# Mutations in a minibinder against a bacterial transcriptional activator ligand binding domain protein

Target sequence: MPAAGRVDQEVTMQIDVREQPTRTVAVVRREVRMDELSAFYDTAYGEVERAVAEAGGQVVGTAVGWYHGMPTDMVDVAAGFPVEGLDAGPLAGRVEVVEMPGGRALVALYVGPYDGLGAAWQEVEERRAQDGTDGRGDFWEEYVTDPDPDGDPAANETLLVLPLR

Starting binder sequence: RAREVVAEVLRSRDPRLARRFLAAIADYLRRAGRENEYRRLRREIERNPDDPQQVLNRRFFFNYRFDLPSEELAELLRAVR

Predicted complex (target, then binder):
Amino acid sequence: MPAAGRVDQEVTMQIDVREQPTRTVAVVRREVRMDELSAFYDTAYGEVERAVAEAGGQVVGTAVGWYHGMPTDMVDVAAGFPVEGLDAGPLAGRVEVVEMPGGRALVALYVGPYDGLGAAWQEVEERRAQDGTDGRGDFWEEYVTDPDPDGDPAANETLLVLPLR
Amino acid sequence: RAREVVAEVLRSRDPRLARRFLAAIADYLRRAGRENEYRRLRREIERNPDDPQQVLNRRFFFNYRFDLPSEELAELLRAVR
């Protein structure tokens, strides 16, 4: 064990190039100040679920956080779920059904608490640079384990997806 | 408050101030025994010498969007100016 009582975790993930499917997602998309992002997530997923159910659609996968560019003090984020049974277009409130484009992507499963996501994404970026490929400009996370304030953060599973040009 | 510090750091448009913020973060990581994170930050700074604000923006997004900086780090960042 480290002598300082603090573990400086070395995260080693398997990072693969995969062909991701294009998916239909229902999302709330907003440009949000970075310090307000947590509050945005606290309400957005519930809004999406209610709008999908009211429209007669079906959620068919895990929660997605989809980022449309590198952040500044503002984050262009879409929060939601993959869905079936709905046509593209607006639903109730702020919810929209859109296509999330697939294609070649770097994909990695990160297991651990959210404060390790920075290190995990840095490994993905280093792999991208090592491969000599370019990112598409957007990227997303799939929250494989449901957020649970009573759960063990070390058991969280987050899929990291960096689409490539 | 840590939230206010985050907003202040991210609104900076002065690359000299941005470099000072990055130095404070690097110092915090080293003192806390977080050597792997320190080395990753150093590499990121070295790869982006002309745009320290981009390094700051990425650092805050990937590390602090769900969990605000510790009080310790927030205090160090306030002291930069």

All structures and outcomes described here were computed by prediction, and none was measured experimentally.

## Helix 3 and the loop after helix 4

Candidate 1 introduced E44Q in helix 3 of the binder, where E44 only grazed target Q122. Carrying E44Q, the modelled complex appeared far less stable than that of the starting design, which remained the running best. The variant could not be placed reliably on the target. So faint a contact did not explain the loss, although the negative charge may have mattered within the binder itself.

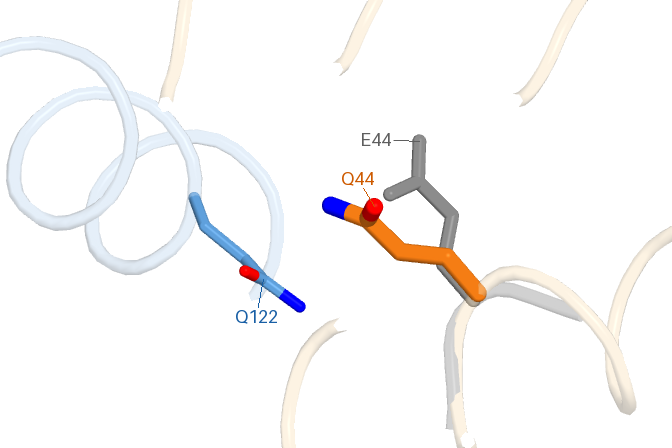
E44Q laid onto the earlier pose beside target Q122, with the old side chain gray, the new one orange and target residues blue, as in all close-ups. In every panel, a dashed line is a polar contact in that particular model; the discussion ignores those that don't recur across predictions.

Candidate 2 made D67H in the loop after helix 4, where binder D67 lay at the edge of contact with target Y114 and D115. Relative to the running best, D67H was predicted to bind better, and it was carried forward. H67 had no persistent contact of its own, but binder A7 now met target D35 and binder F60 met target M34. Removing a negative charge near D115 may have eased repulsion and let the binder settle.

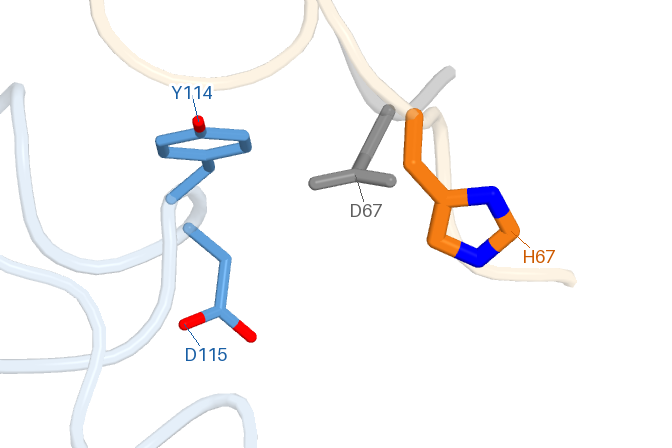
D67H with target Y114 and D115.

## Helix 4, its loop and outlying contacts

Candidate 3 combined A7N in helix 1 with F66Y in the loop. Binder A7 rested against target D35, while F66 lay among target Y41, Y114, L117 and Y143. In the model, the pair appeared to impair binding severely and was dropped. No dependable arrangement emerged. An added hydroxyl might have fitted poorly in that largely aromatic patch, but the two mutations were not separated.

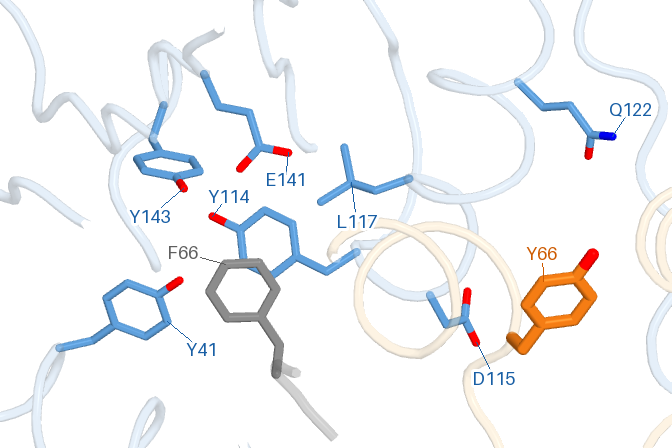
F66Y laid onto the earlier pose, with target residues including Y41, Y114, L117 and Y143.

Candidate 4 made R58A in helix 4, where binder R58 leaned against target M70. Once R58A was made, the binder was predicted to grip the target much more loosely than the running best did, and it was set aside. Its position became uncertain. The long aliphatic stem of arginine probably covered the methionine in a way that a methyl group could not.

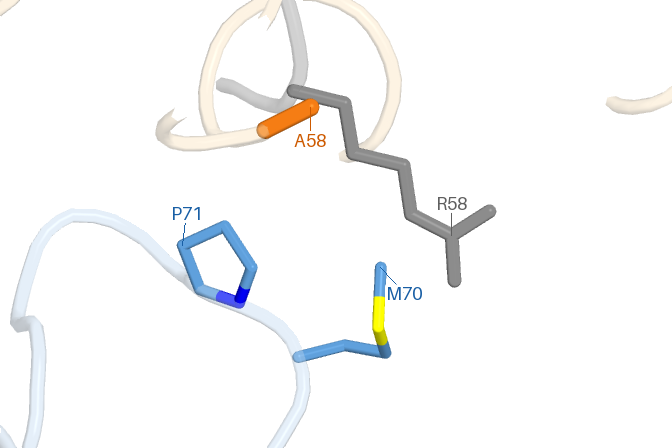
R58A laid onto the earlier pose, with target M70 and P71.

Candidate 5 paired F61E with N63T, both in helix 4. Binder F61 sat in a pocket formed by target M34, L37, Y67, P71, V75 and F139, whereas N63 only brushed target D115 and G118. Given these mutations, the variant was expected to fall far short of the running best in binding and was discarded. It had no well-defined placement. Burying a carboxylate among hydrophobic residues was a plausible cause, though N63T could also have contributed.

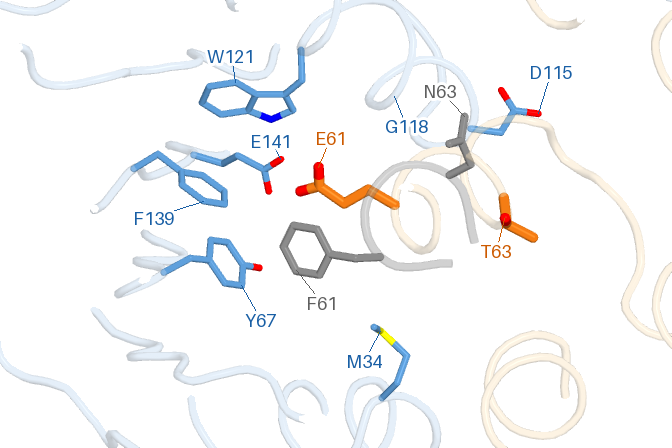
F61E and N63T laid onto the earlier pose, with target residues including M34, Y67, D115, G118 and F139.

## Polar contacts of helices 1 and 3 and the loop

Candidate 6 joined R40Y in helix 3 with R58V. Binder R40 lay against target A119 and Q122, with a backbone hydrogen bond to Q122 and a salt bridge to target E123, while R58 covered target M70. The predicted binding comparison strongly favored the running best, which was kept. The model could not settle on a complex. Tyrosine could not preserve the salt bridge, and valine, like alanine, may have been too short to cover M70, so either mutation could have been responsible.

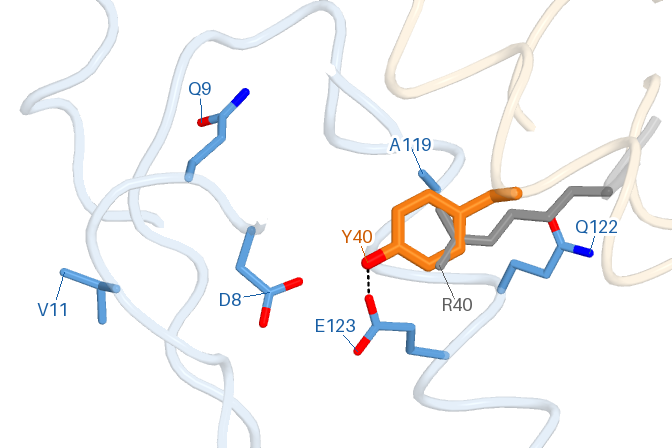
R40Y with target residues including A119, Q122 and E123.

Candidate 7 combined E35A and R43F in helix 3. Binder E35 had a backbone hydrogen bond with target D8, and R43 formed a salt bridge with target E126. Carrying both mutations, the predicted complex appeared less stable than the running best and was not kept. A35 held no lasting contact, and F43 lay against E126. Binder R40 picked up a salt bridge to E126 but left target A119, and the contacts of binder A7 with target D35 and binder F66 with target Y143 disappeared. A phenyl ring was probably a poor partner for glutamate, although its effect was not isolated.

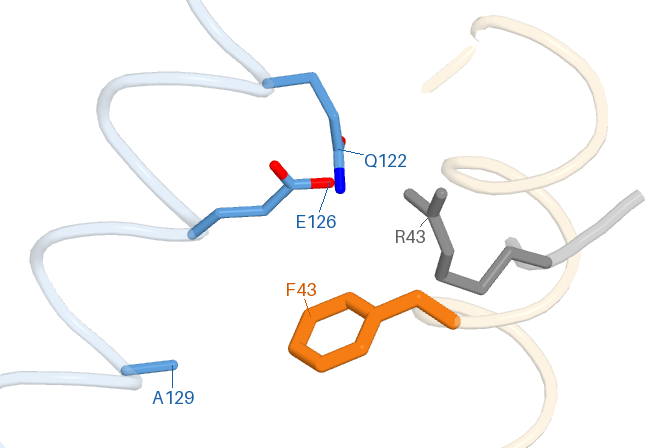
R43F with target Q122, E126 and A129.

Candidate 8 made N63E and R65Y. Binder N63 was marginally in contact with target D115 and G118, while R65, in the loop, lay against target L37 and formed a salt bridge with target E141. Relative to the running best, the pair was predicted to bind far worse and was dropped. No trustworthy binding geometry was found. The mutations added a negative charge near D115 and removed the positive partner of E141, and either could have been costly on this acidic surface.

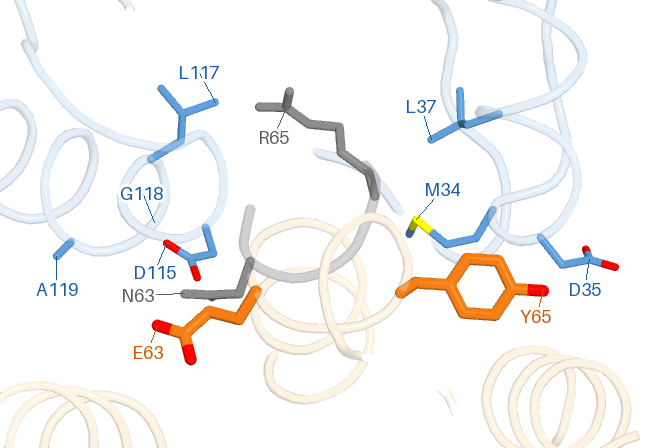
R65Y and N63E laid onto the earlier pose, with target residues including L37, D115 and G118.

Candidate 9 introduced R11G in helix 1, where binder R11 stood near the like charge of target R33. R11G appeared to impair predicted binding and was not retained. G11 made no regular contact. Binder R65 gained a hydrogen bond to target Y67, but binder A7 and F60 lost target D35 and M34, respectively. Glycine may have loosened the helix enough to outweigh any relief of repulsion.

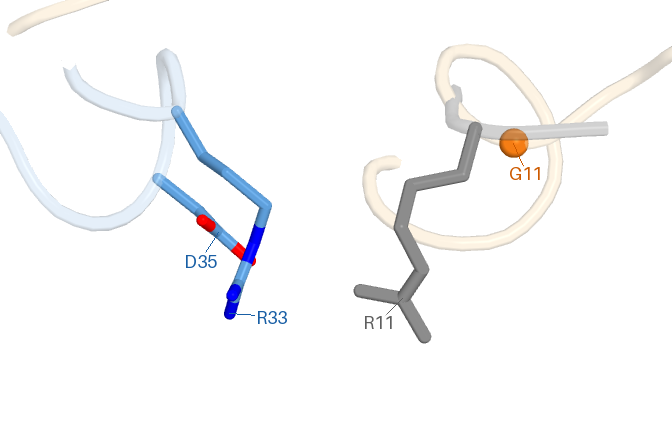
R11G with target R33 and D35.

Candidate 10 paired E37Y in helix 3 with F62S in helix 4. Binder E37 formed a salt bridge with target R6 while lying near the like charge of target D8. Binder F62 nestled against target M70, W121 and F139, and its backbone hydrogen-bonded to that of target G118. Once both mutations were made, the binder was expected to grip far more loosely than the running best, which stood. Its location on the target was unresolved. Serine could hardly have replaced the ring's hydrophobic surface, but the lost salt bridge may also have counted.

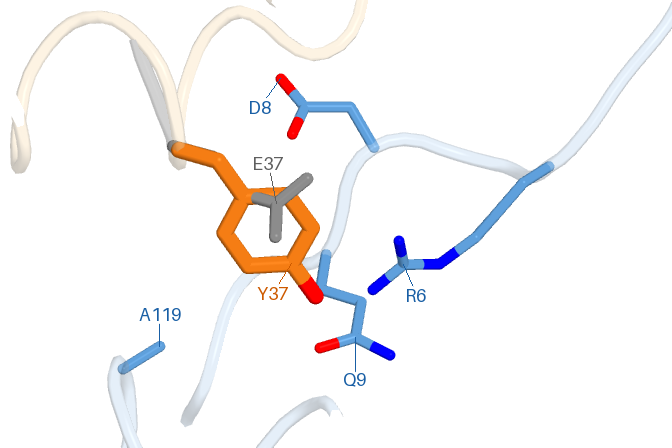
E37Y laid onto the earlier pose, with target R6, D8, Q9 and A119.

Candidate 11 made R40Y alone, at the binder arginine that contacted target A119, Q122 and E123. Given R40Y, the variant was expected to fall well below the running best in binding and was discarded. Again no reliable complex formed in the model, so this mutation could have accounted for candidate 6 by itself. A bulky, rigid ring probably fitted badly against this target helix.

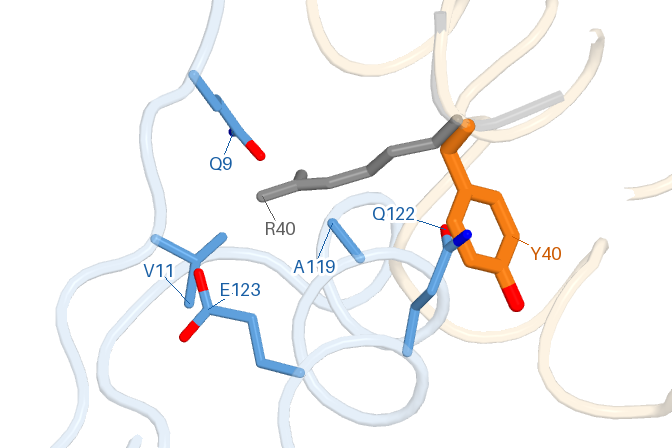
R40Y laid onto the earlier pose, with target residues including A119, Q122 and E123.

## The hydrophobic pocket and helix 3

Candidate 12 made F61W, enlarging the binder ring enclosed by target M34, L37, Y67, P71, V75 and F139. In predicted binding, the advantage went to the running best by a wide margin, and F61 was retained. The variant's placement was doubtful. The pocket seemed to require a matching size as well as hydrophobicity, with too little room for an indole.

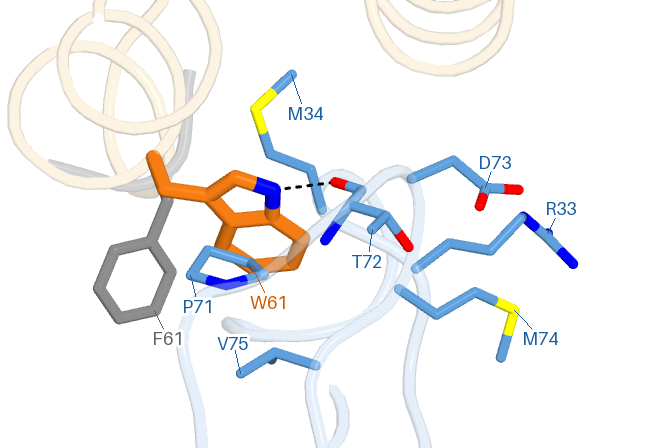
F61W with target residues including M34, P71 and V75.

Candidate 13 introduced E35L at the binder position that had a backbone hydrogen bond with target D8. Carrying E35L, the computed complex appeared less stable than the running best and was set aside. L35 found no steady partner. Binder R65 gained a hydrogen bond to target Y67 and binder H67 met target D115, but binder A7, R40 and F60 lost target D35, A119 and M34, respectively. As with alanine, a nonpolar side chain may have been ill suited to this polar edge.

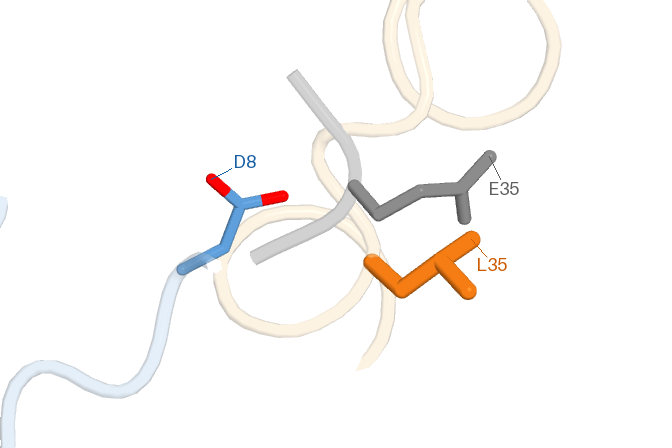
E35L with target D8.

Candidate 14 combined E37D and R40S. Binder E37 lay between the attraction of target R6 and the repulsion of target D8, and R40 contacted target A119, Q122 and E123. Relative to the running best, the pair was predicted to bind better, and both mutations were carried forward alongside D67H.

The binder shifted on the target. D37 just reached target G116 and A119, while S40 kept the A119 contact and the backbone hydrogen bond to Q122 and added another hydrogen bond to Q122. Binder R34 gained a salt bridge to target D115, binder R59 met target G118, and binder F62 met target L117. Binder A7 left target D35, binder E35 lost its bond to D8, and binder R11 moved away from target R33. The shorter side chains may have allowed a closer approach, but neither could be credited alone.

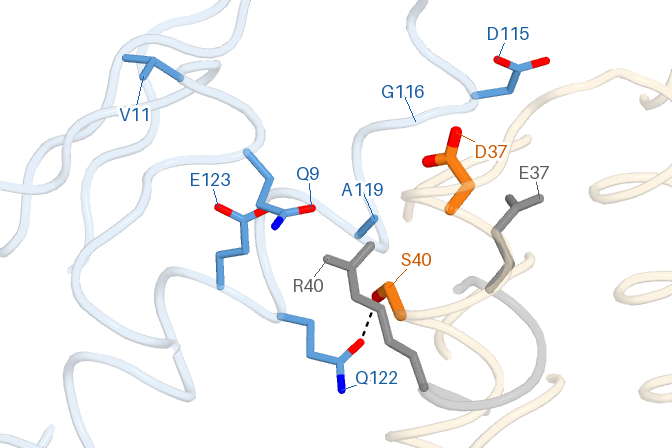
R40S and E37D with target residues including G116, A119, Q122 and E123.

## Contacts around target D115, E141 and Q122

Candidate 15 made Y64F in helix 4, where binder Y64 rested against target D115. Y64F appeared to impair predicted binding sharply and was not kept. The model gave no secure placement. Only a hydroxyl had been removed, suggesting that polarity mattered here, although no hydrogen bond from Y64 to the target was seen that would explain the loss.

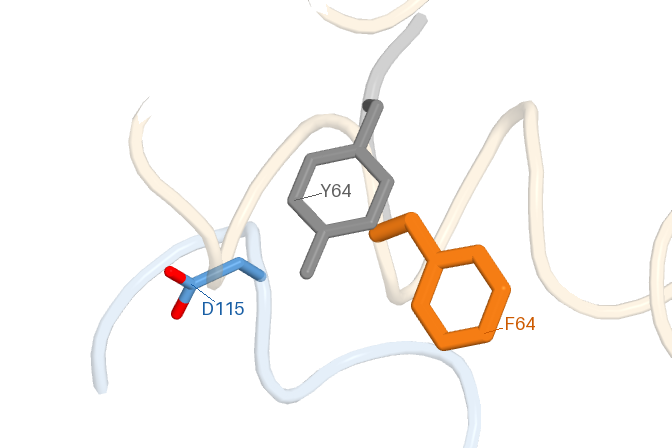
Y64F laid onto the earlier pose, with target D115.

Candidate 16 introduced R65I. Binder R65 now lay along target L37 and Y41, hydrogen-bonded to target Y67 and formed a salt bridge with target E141, while its backbone bonded to that of target S38. Once R65I was made, the predicted grip was far looser than that of the running best, and the mutation was dropped. No convincing complex was obtained. Isoleucine, like tyrosine earlier, lacked the combination of a flexible stem and a positive tip that this site probably required.

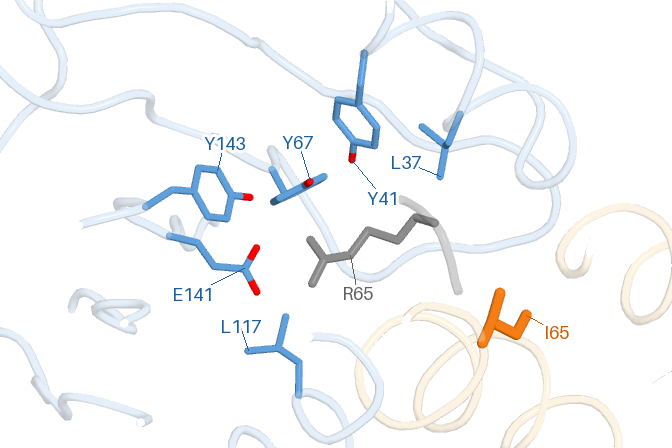
R65I laid onto the earlier pose, with target residues including L37, Y41, Y67 and E141.

Candidate 17 paired R3W in helix 1 with H67M. Binder R3 hydrogen-bonded to the backbone of target D35, and H67 lightly touched target Y114. Given both mutations, the variant was expected to fall far short of the running best in binding and was discarded.

The binder moved, with W3 lying against target M34 and D35 and hydrogen-bonding to D35, and M67 meeting target D115. Binder L10 and R11 reached target D73, and binder S40 left target A119 and bonded to target E126. The salt bridges from binder R34 to D115 and binder R47 to E126 were lost. The new contacts apparently did not compensate, though the cost could not be assigned to one mutation.

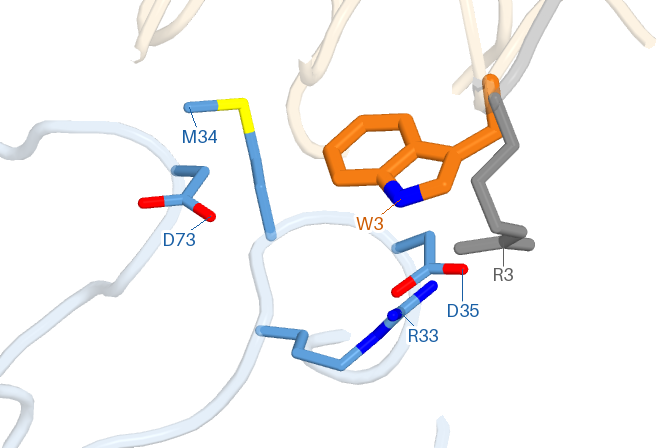
R3W with target R33, M34, D35 and D73, with the old binder laid onto the new pose.

Candidate 18 made S40A, removing the hydroxyl from the binder serine that touched target A119 and hydrogen-bonded to target Q122. Predicted binding heavily favored the running best, so S40 stayed. A40 only skimmed Q122. Binder A7, R13 and N57 gained contacts with target D35, D73 and T72, respectively, but binder R59, F62 and N63 lost those with target G118, L117 and D115. The hydroxyl probably helped hold the binder against this region, and small size alone was not enough.

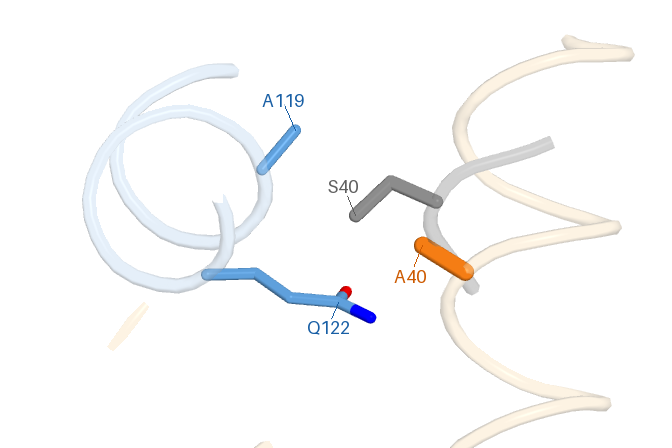
S40A with target A119 and Q122.

## What the predictions favored at this interface

The best design overall was candidate 14, which carried E37D, R40S and D67H. It was predicted to bind far better than the starting design, and its interface was modelled with confidence.

Final binder sequence: RAREVVAEVLRSRDPRLARRFLAAIADYLRRAGRENDYRSLRREIERNPDDPQQVLNRRFFFNYRFHLPSEELAELLRAVR

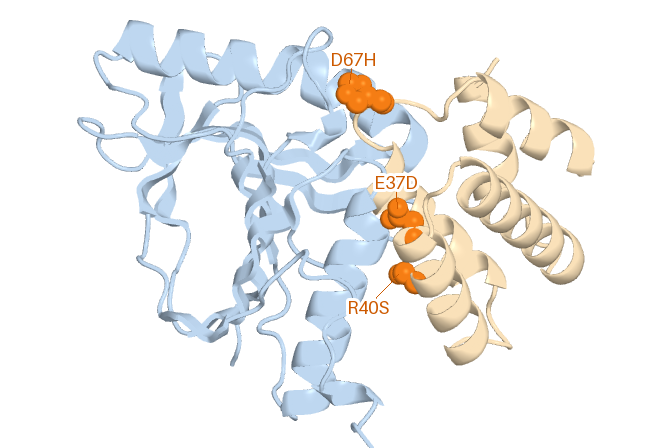
The whole final complex, with the target pale blue, the binder pale orange and the side chains that differ from the start shown as orange spheres.

The predictions favored an aromatic center in helix 4 and the following loop. Binder F61 filled the pocket around target M34, Y67 and V75, where tryptophan was not tolerated. Binder F62 lay against target L117, W121 and F139, and binder F66 against target Y41, Y114 and Y143. Polar replacements at these three positions all fared badly, though each came with another mutation. Next to them, the model preferred arginine at binder position 65 to reach target E141, tyrosine at 64 beside target D115, and arginine over shorter side chains at 58.

Around this center, the predictions favored positive or hydrogen-bonding partners for an acidic rim. Binder R34 and N63 engaged target D115, and binder R43 and R47 paired with target E126, while histidine outperformed aspartate at binder position 67. Binder position 40 did best as a small hydrogen-bonding serine facing target Q122, together with D37. The results argued against tyrosine or alanine at binder position 40, nonpolar residues at 35, glycine at 11 and glutamine at 44, and against assuming that a residue with little target contact could be changed freely.